Biochemist: A tryptophan on one of the target's strands lies against two phenylalanines of our nanobody. The target is a bacterial TIGR02453 family protein.

Its sequence is: MATARVRPRFSPKALSFLRALKRHNDREWFKARKDQYETLVRAPMVEVIERLAVDFKTFAPGLVASPRVSLYRIYRDTRFTENKAPLKTHVAAIFPARGLAKHQGAGLYFEVSPLGVWVGGGMYAPETVQLQAVREHIAANVKRLRAIVEAPAFRRTVGALAGERLQRVPRGFASDHEAAEFLKHRQFLAGREFPATFACSPRFYAGLVSVFRHLAPLTTFLNEPLLNGSQLAHHQTIDREPRPAHDQIAK

The starting nanobody is: QVQLVESGGGLVQAGGSLKVSCAASGRTVFIFNMAWFRQAPGKEREFVSGIKFDGRTYYADSVKGRFTISRDNTKNTVSLQMDSLKPEDTAVYYCAAANRFLARAIEPSDMDYWGQGTQVTVSS

The two are predicted to dock like this:
Amino acid sequence: MATARVRPRFSPKALSFLRALKRHNDREWFKARKDQYETLVRAPMVEVIERLAVDFKTFAPGLVASPRVSLYRIYRDTRFTENKAPLKTHVAAIFPARGLAKHQGAGLYFEVSPLGVWVGGGMYAPETVQLQAVREHIAANVKRLRAIVEAPAFRRTVGALAGERLQRVPRGFASDHEAAEFLKHRQFLAGREFPATFACSPRFYAGLVSVFRHLAPLTTFLNEPLLNGSQLAHHQTIDREPRPAHDQIAK
Amino acid sequence: QVQLVESGGGLVQAGGSLKVSCAASGRTVFIFNMAWFRQAPGKEREFVSGIKFDGRTYYADSVKGRFTISRDNTKNTVSLQMDSLKPEDTAVYYCAAANRFLARAIEPSDMDYWGQGTQVTVSS
Repeated sequence: MATARVRPRFSPKALSFLRALKRHNDREWFKARKDQYETLVRAPMVEVIERLAVDFKTFAPGLVASPRVSLYRIYRDTRFTENKAPLKTHVAAIFPARGLAKHQGAGLYFEVSPLGVWVGGGMYAPETVQLQAVREHIAANVKRLRAIVEAPAFRRTVGALAGERLQRVPRGFASDHEAAEFLKHRQFLAGREFPATFACSPRFYAGLVSVFRHLAPLTTFLNEPLLNGSQLAHHQTIDREPRPAHDQIAK
Repeated sequence: QVQLVESGGGLVQAGGSLKVSCAASGRTVFIFNMAWFRQAPGKEREFVSGIKFDGRTYYADSVKGRFTISRDNTKNTVSLQMDSLKPEDTAVYYCAAANRFLARAIEPSDMDYWGQGTQVTVSS
């Protein structure tokens, strides 16, 4: 009851700190102000993640929410970029599928920065073998997928399913397959943008949960072929190398 | 890692057209916002046009109506069709990508990956 009355959000000073970090993006400036980062940015994000860990039990029990797993570091990976600024100017969290590697499969995600708040989810970067499994699952379960992504509430909240698509139905499926438009997807994403000040609003947490409630069934659907214990899933678990998904999801 | 390679630059007369393209390699399915920036001699790098993961496009005021950004899903390329070119469009054109979902990635500091650039020269 007490936690239900106190809903986590960021203060406007969190956004001001991130703006200042953008103007002074160096390790010495940040080190001198690490207490501000911890209080203004990291601690509120941890509070959001911990509250989501409780609420996910009701609508997204298949996803992991914990600060250790979900919170992205403030330090940028600059090994392969021209931009050598050492620090991120946003804070983000990912909620991956339980039973899959952190960046495998479909999950939920949000980020907060002075540029805005983005709340979304789906399957961001499936490997070729995973994508094939998902496409076979879609082909066999088109009606169920339509019921999720074409629901009026889904459309009002996050719009249409998006992501990179092929022009033609992939090989192995009929060109006039009833699922053709879904089968063309190489990414399966949906989400919603909010102004940056939304992160400071008393409605922030409820809005975050509302978006996630609509996306959770999509993540469940997309993860099913990966969680059903195929030879591929065991092969990937035993033999896999870490993927650099962190670099590609606002790590 | 992501590698961006521009092509299609060159010399063109004022009023002419040119198309520049950006091929993304590596883990290109991870790139959500792609953009073109340009840098004229003695000037700072400036935003030209961007395209989000959901296909929405954005343009700097100075190029609206003349430039068209597009995406080819089968070749992992982003292209900029530049029509009605002016000498003021002369610059090195850079492809950039942000590993983020927000459309407001229009400043150079918002970008994570950069190409090496391709020269566009518009003669009067």

How does the binder sit?

Structural biologist: Numbering each chain sequentially, without an antibody scheme, that tryptophan is Trp118, met by binder Phe53 in CDR2 and Phe101 in CDR3. CDR1 rests on target Tyr124, and charged binder residues pair with target Lys22, Arg76 and Glu193. All structures and outcomes here are computed, with binding judged from predicted complexes and not from measurement.

Biochemist: The first step is Glu107Asp in CDR3, where the glutamate forms a salt bridge with target Lys22. What happens?

Structural biologist: It is superior by the score and becomes the working design. Aspartate keeps the bridge and also packs against Lys22. The shorter side chain probably holds the same charge with less flexibility.

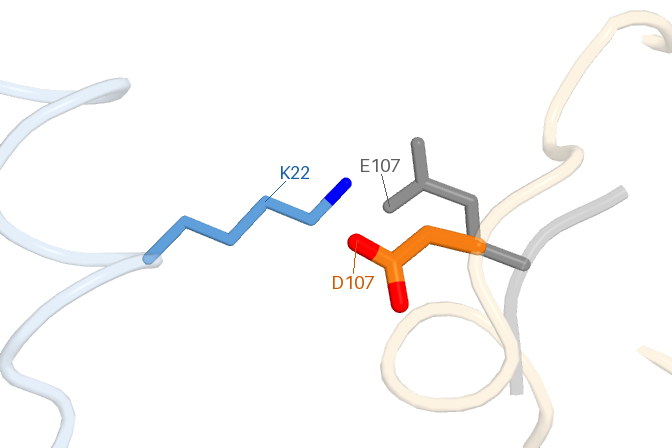
Glu107Asp beside target Lys22, with the old side chain gray, the new one orange and target residues blue. Throughout, dashed lines are the polar contacts of just the one model drawn; the discussion ignores those that don't recur across predictions.

Biochemist: Next come Asn99Arg, Ser109Pro and Tyr113Gln, all in CDR3. Here Asn99 grazes target His246 and Gln248, Ser109 has a backbone hydrogen bond to target Asn83, and Tyr113 rests on target Thr81.

Structural biologist: The calculation strongly disfavors the set and finds no reliable binding pose. Proline restricts the backbone and lacks an amide hydrogen, so it could disturb the Asn83 contact, but any of the three might be responsible.

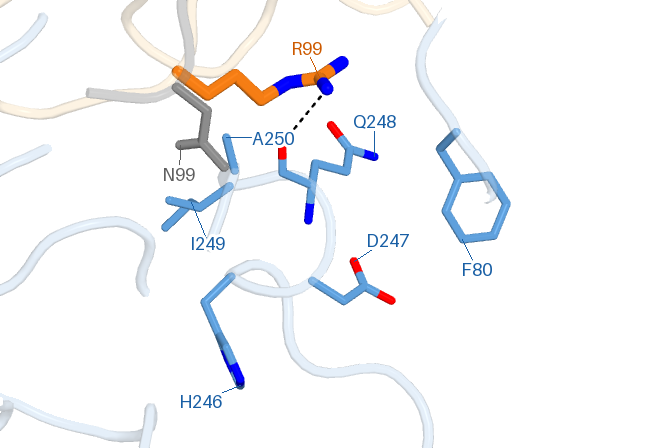
Asn99Arg with target Phe80 and the stretch from His246 to Ala250.

Biochemist: What about Asn99Tyr alone, replacing that same light touch on the target's tail?

Structural biologist: It is far inferior by the score. Tyrosine packs on target Ile249, while binder Phe53 loses target Ala162 and binder Thr74 loses target Leu166. I infer that bulk here unsettles the wider interface, which could also apply to arginine.

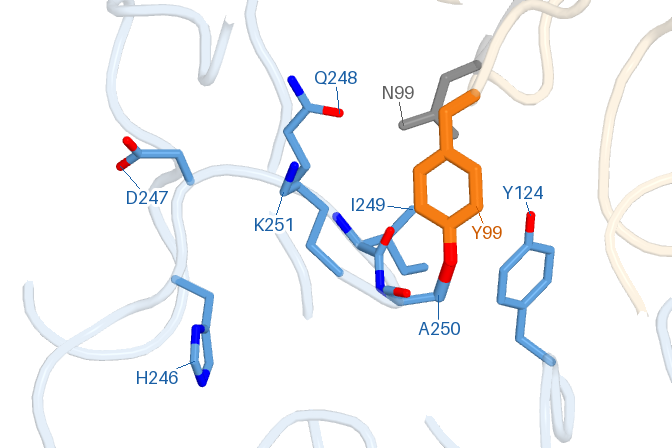
Asn99Tyr with target Tyr124 and the stretch from His246 to Lys251.

Biochemist: Now Phe30His and Ile31Val in CDR1, with Arg100Ala in CDR3. Phe30 lies on target Tyr124, and Ile31 brushes Tyr124, Glu164 and Gln187. Arg100 packs on target His90, pairs with Glu111 and hydrogen-bonds to Ser113.

Structural biologist: The score is essentially level, so the working design stays. The pose shifts: histidine bonds to target Glu164 and packs on Gln187, valine skims Lys251, and alanine keeps only His90. Both binder salt bridges to target Glu193 disappear, while framework Arg45 gains one with target Glu82. Gains and losses may cancel.

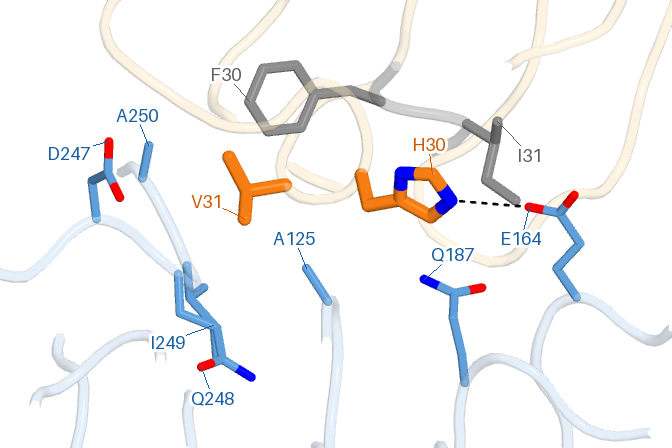
Phe30His and Ile31Val near target Ala125, Glu164, Gln187 and Asp247 to Ala250.

Biochemist: And Phe32Leu, where the CDR1 ring packs against target Tyr124?

Structural biologist: The calculation favors it, and it joins the working design. Leucine still packs on Tyr124. Binder Asn99 now hydrogen-bonds to that tyrosine and Phe30 reaches target Ala125, although Arg100 loses its bond to target Ser113. A smaller hydrophobic side chain may let its neighbors settle around the tyrosine.

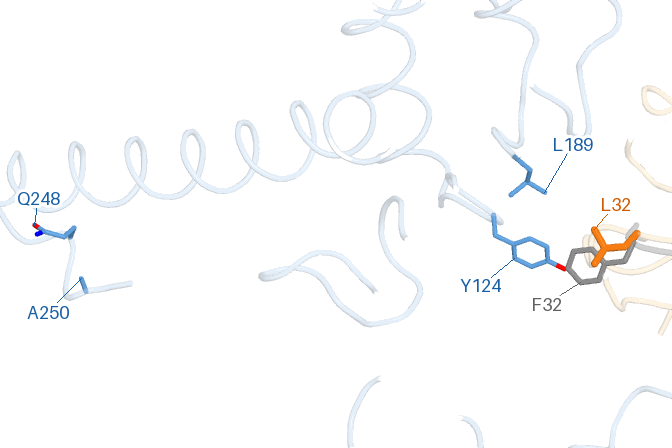
Phe32Leu with target Tyr124, Leu189, Gln248 and Ala250.

Biochemist: The next step combines Asp54Ile and Arg56Tyr in CDR2 with Phe101Ile in CDR3. Asp54 only grazes target Ala162, Arg56 pairs with target Glu193, and Phe101 lies against target Tyr109 and Trp118.

Structural biologist: That combination is inferior by the score. Both isoleucines pack on Trp118, and Ile101 retains Tyr109, but Tyr56 finds no lasting partner. Binder Leu32 and Asn99 both lose target Tyr124. Those losses may matter, though I cannot assign them to one mutation.

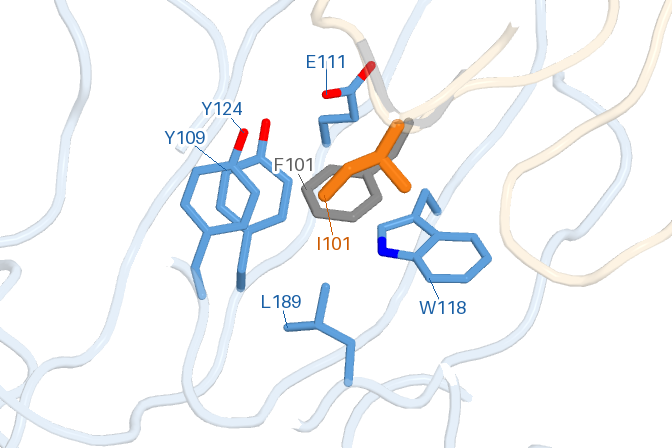
Phe101Ile among target Tyr109, Glu111, Trp118, Tyr124 and Leu189.

Biochemist: How does Arg56Lys do by itself, given the arginine's bridge to target Glu193?

Structural biologist: The calculation has no real preference, and arginine stays for now. Lysine makes no stable target contact. Binder Leu102 gains target Leu115, and binder Asn76 loses its bond to target Glu164. The bridge seems dispensable, perhaps because binder Lys52 also pairs with Glu193.

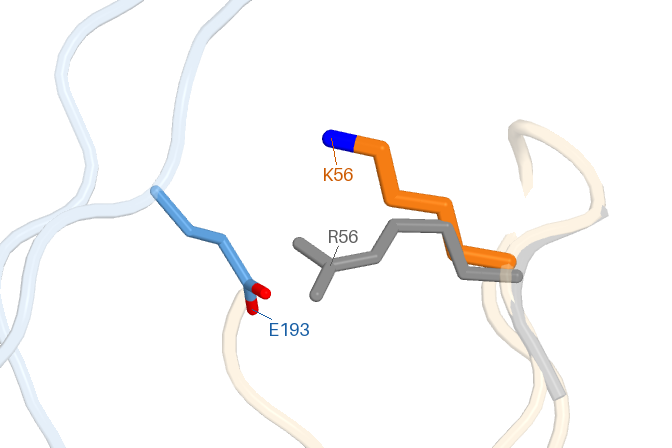
Arg56Lys near target Glu193.

Biochemist: Then Phe30Leu, Tyr58His and Asp112Leu, one in each CDR. Phe30 contacts target Tyr124, Ala125, Glu164 and Gln187, while Tyr58 skims Glu193. Asp112 pairs with target Arg76 and shares a backbone hydrogen bond with Glu82.

Structural biologist: By the score this is far inferior, and no dependable pose emerges. Leucine cannot replace the charge facing Arg76, which is a plausible cause, but the other mutations may contribute.

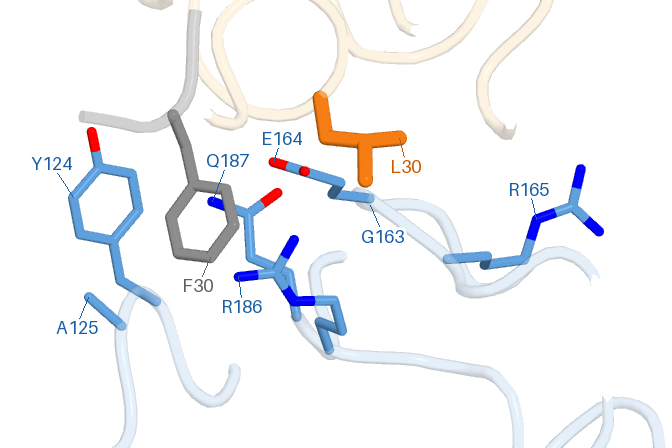
Phe30Leu, laid onto the earlier design's pose, near target Tyr124, Ala125, Glu164 and Gln187.

Biochemist: What does Leu32Pro do to the leucine's contact with target Tyr124?

Structural biologist: It is disfavored by the calculation. Proline has no persistent target contact, and binder Phe30 loses target Ala125, though Arg100 regains target Ser113. Position 32 apparently needs enough reach to meet the tyrosine, and proline may also distort CDR1.

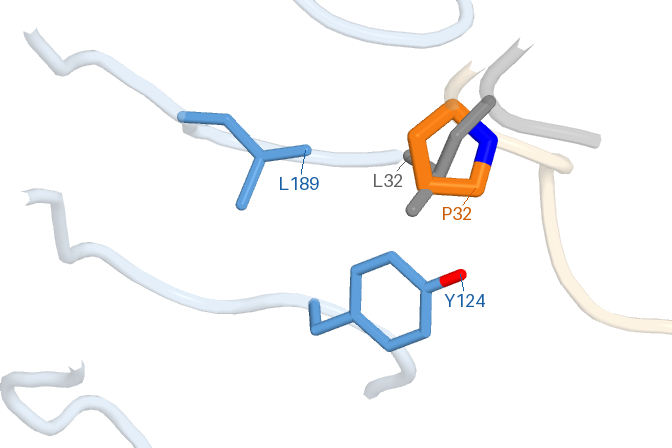
Leu32Pro with target Tyr124 and Leu189.

Biochemist: Now Phe53Ile, Arg100Trp and Asp112Ile. Phe53 packs on target Trp118, Ala162 and Leu189. Arg100 meets target His90 and Glu111, and Asp112 holds target Arg76 and Glu82.

Structural biologist: The calculation heavily disfavors these and cannot place the binder with confidence. They remove an aromatic contact and the charges for two salt bridges at once. Both sets that make position 112 hydrophobic fare badly, which is suggestive, but neither isolates it.

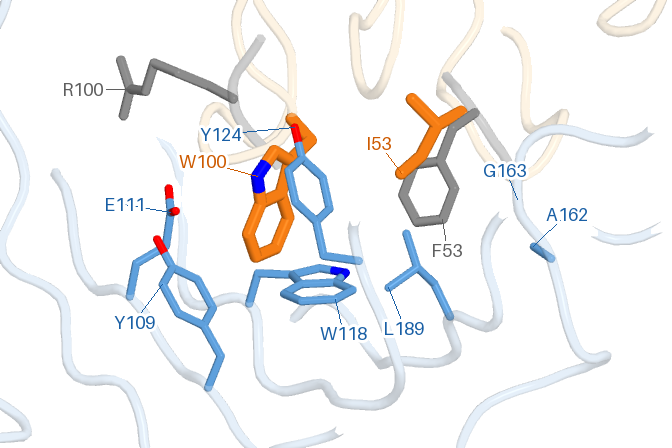
Arg100Trp and Phe53Ile, laid onto the earlier design's pose, near target Tyr109, Glu111, Trp118, Ala162 and Leu189.

Biochemist: What about Lys52Pro in CDR2, where lysine forms a salt bridge with target Glu193?

Structural biologist: It roughly ties by the score and is not carried forward. Proline makes no lasting target contact, and binder Asp107 loses its bridge to target Lys22. Binder Lys75 and Leu102 gain packing on target Gln167 and Leu115, respectively, which may compensate. A positive charge at 52 is apparently optional in this design.

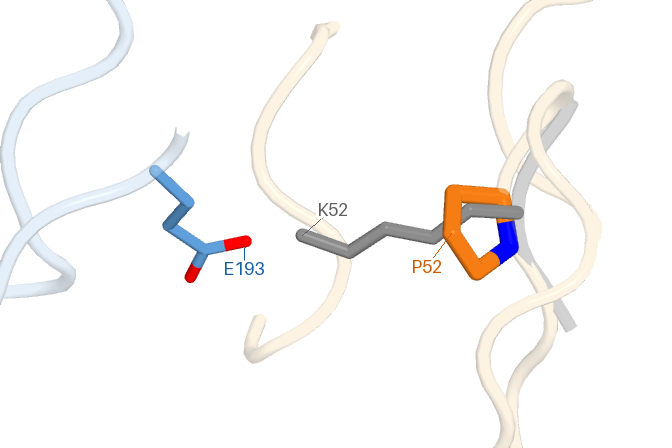
Lys52Pro near target Glu193.

Biochemist: And Asp54Lys, replacing the aspartate that brushes target Ala162?

Structural biologist: It comes out inferior by the score. Lysine packs on target Trp118 and hydrogen-bonds to the backbones of Val158 and Gly191, while binder Arg56 loses target Glu193. Losing that bridge was tolerated earlier, so the contacts do not readily explain this result.

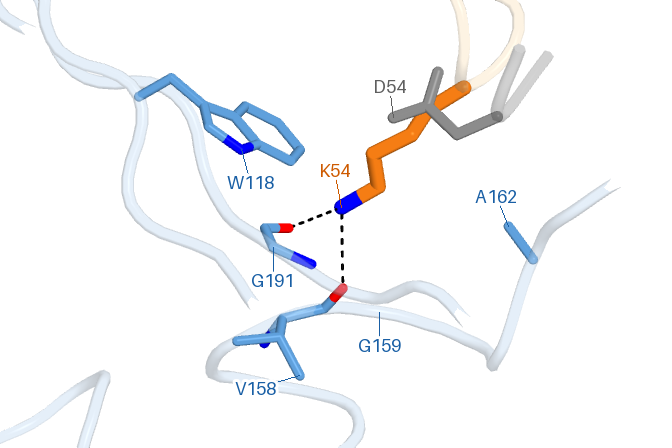
Asp54Lys with target Trp118, Val158, Gly159, Ala162 and Gly191.

Biochemist: Next are Val29Ser, Arg56Lys and Leu102Ala. Val29 in CDR1 has no regular partner, and Arg56 pairs with target Glu193. Leu102 in CDR3 packs on target Glu111, Gly116, Val117, Trp118 and Glu193.

Structural biologist: This set is favored by the calculation, and all three enter the working design. Ser29 makes backbone hydrogen bonds with target Glu164 and Gln187, plus a side-chain bond to Glu164. Lys56 has no steady partner. Ala102 packs on target Leu115 and Gly116, and both it and Phe101 form backbone hydrogen bonds with target Glu111.

Less bulk may let CDR3 lie closer to that strand. Since Arg56Lys alone was neutral, the gain probably comes from 29, 102 or both.

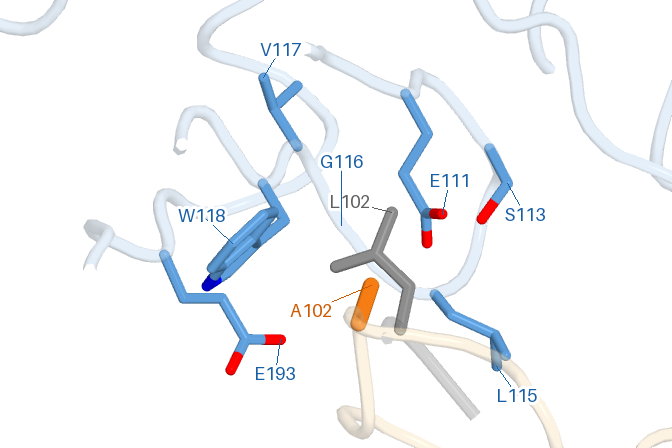
Leu102Ala among target Glu111, Ser113, Leu115 to Trp118 and Glu193.

Biochemist: What follows from Ser29Met, given the serine's bonds to target Glu164 and Gln187?

Structural biologist: The score barely moves, so serine stays. Methionine loses the Glu164 bonds, keeps the backbone bond to Gln187, and packs on Gln187 and target Ala125. Packing seems able to stand in for the lost polar contacts.

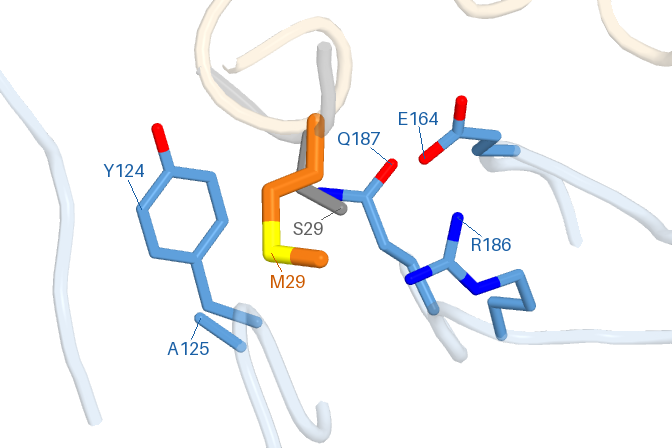
Ser29Met with target Tyr124, Ala125, Glu164, Arg186 and Gln187.

Biochemist: And Met111Leu in CDR3, whose backbone hydrogen-bonds to target Asn83?

Structural biologist: It is neither favored nor disfavored, and methionine remains. Leucine keeps that bond, with some reshuffling of contacts elsewhere. A contact made through the backbone probably cares little which of these similar side chains is present.

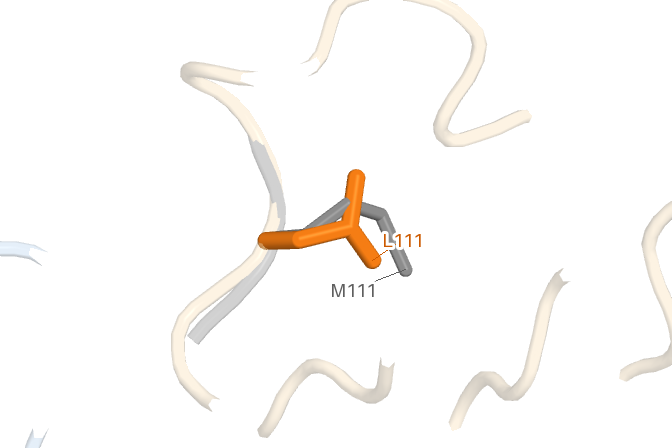
Met111Leu, with no target residue close enough to be drawn.

Biochemist: What about Lys52Glu, at the lysine paired with target Glu193?

Structural biologist: The calculation disfavors it sharply and gives no trustworthy pose. Since proline was tolerated, repulsion from Glu193 is a likelier cause than the missing bridge alone, although that earlier variant still had Arg56.

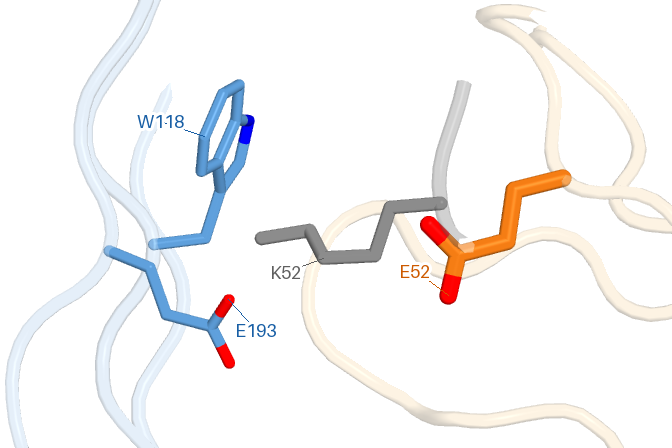
Lys52Glu near target Trp118 and Glu193.

Biochemist: Which design is best overall?

Structural biologist: The one carrying Val29Ser, Phe32Leu, Arg56Lys, Leu102Ala and Glu107Asp. It is far superior to the start by the score, with a confidently predicted interface.

Its sequence is: QVQLVESGGGLVQAGGSLKVSCAASGRTSFILNMAWFRQAPGKEREFVSGIKFDGKTYYADSVKGRFTISRDNTKNTVSLQMDSLKPEDTAVYYCAAANRFAARAIDPSDMDYWGQGTQVTVSS

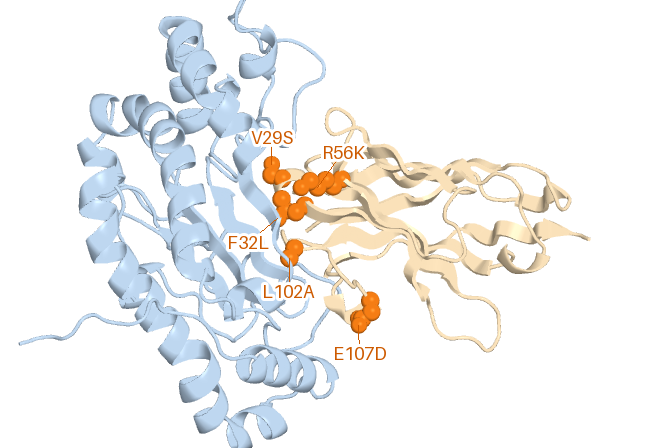
The whole final complex, with the target pale blue, the binder pale orange and side chains that differ from the start as orange spheres.

Biochemist: So what does this target want from a binder?

Structural biologist: The predictions favor a hydrophobic center, with binder Phe53 and Phe101 on target Trp118, though neither ring was changed alone. Around target Tyr124, they favor leucine at 32 beside Phe30 and a compact, polar Asn99. Alanine at 102 goes with backbone bonding to target Glu111, and either serine or methionine at 29 can engage target Gln187.

Around that center, the best model matches charges: binder Asp107 and Asp110 with target Lys22, Asp112 with target Arg76, Arg100 with target Glu111, and Lys52 with target Glu193. Binder positions 109, 111 and 112 add backbone bonds to the target's Glu82 and Asn83 loop.

The predictions argue against glutamate at 52, tyrosine at 99, proline at 32 and lysine at 54. Less certainly, they also warn against hydrophobic replacements for Asp112.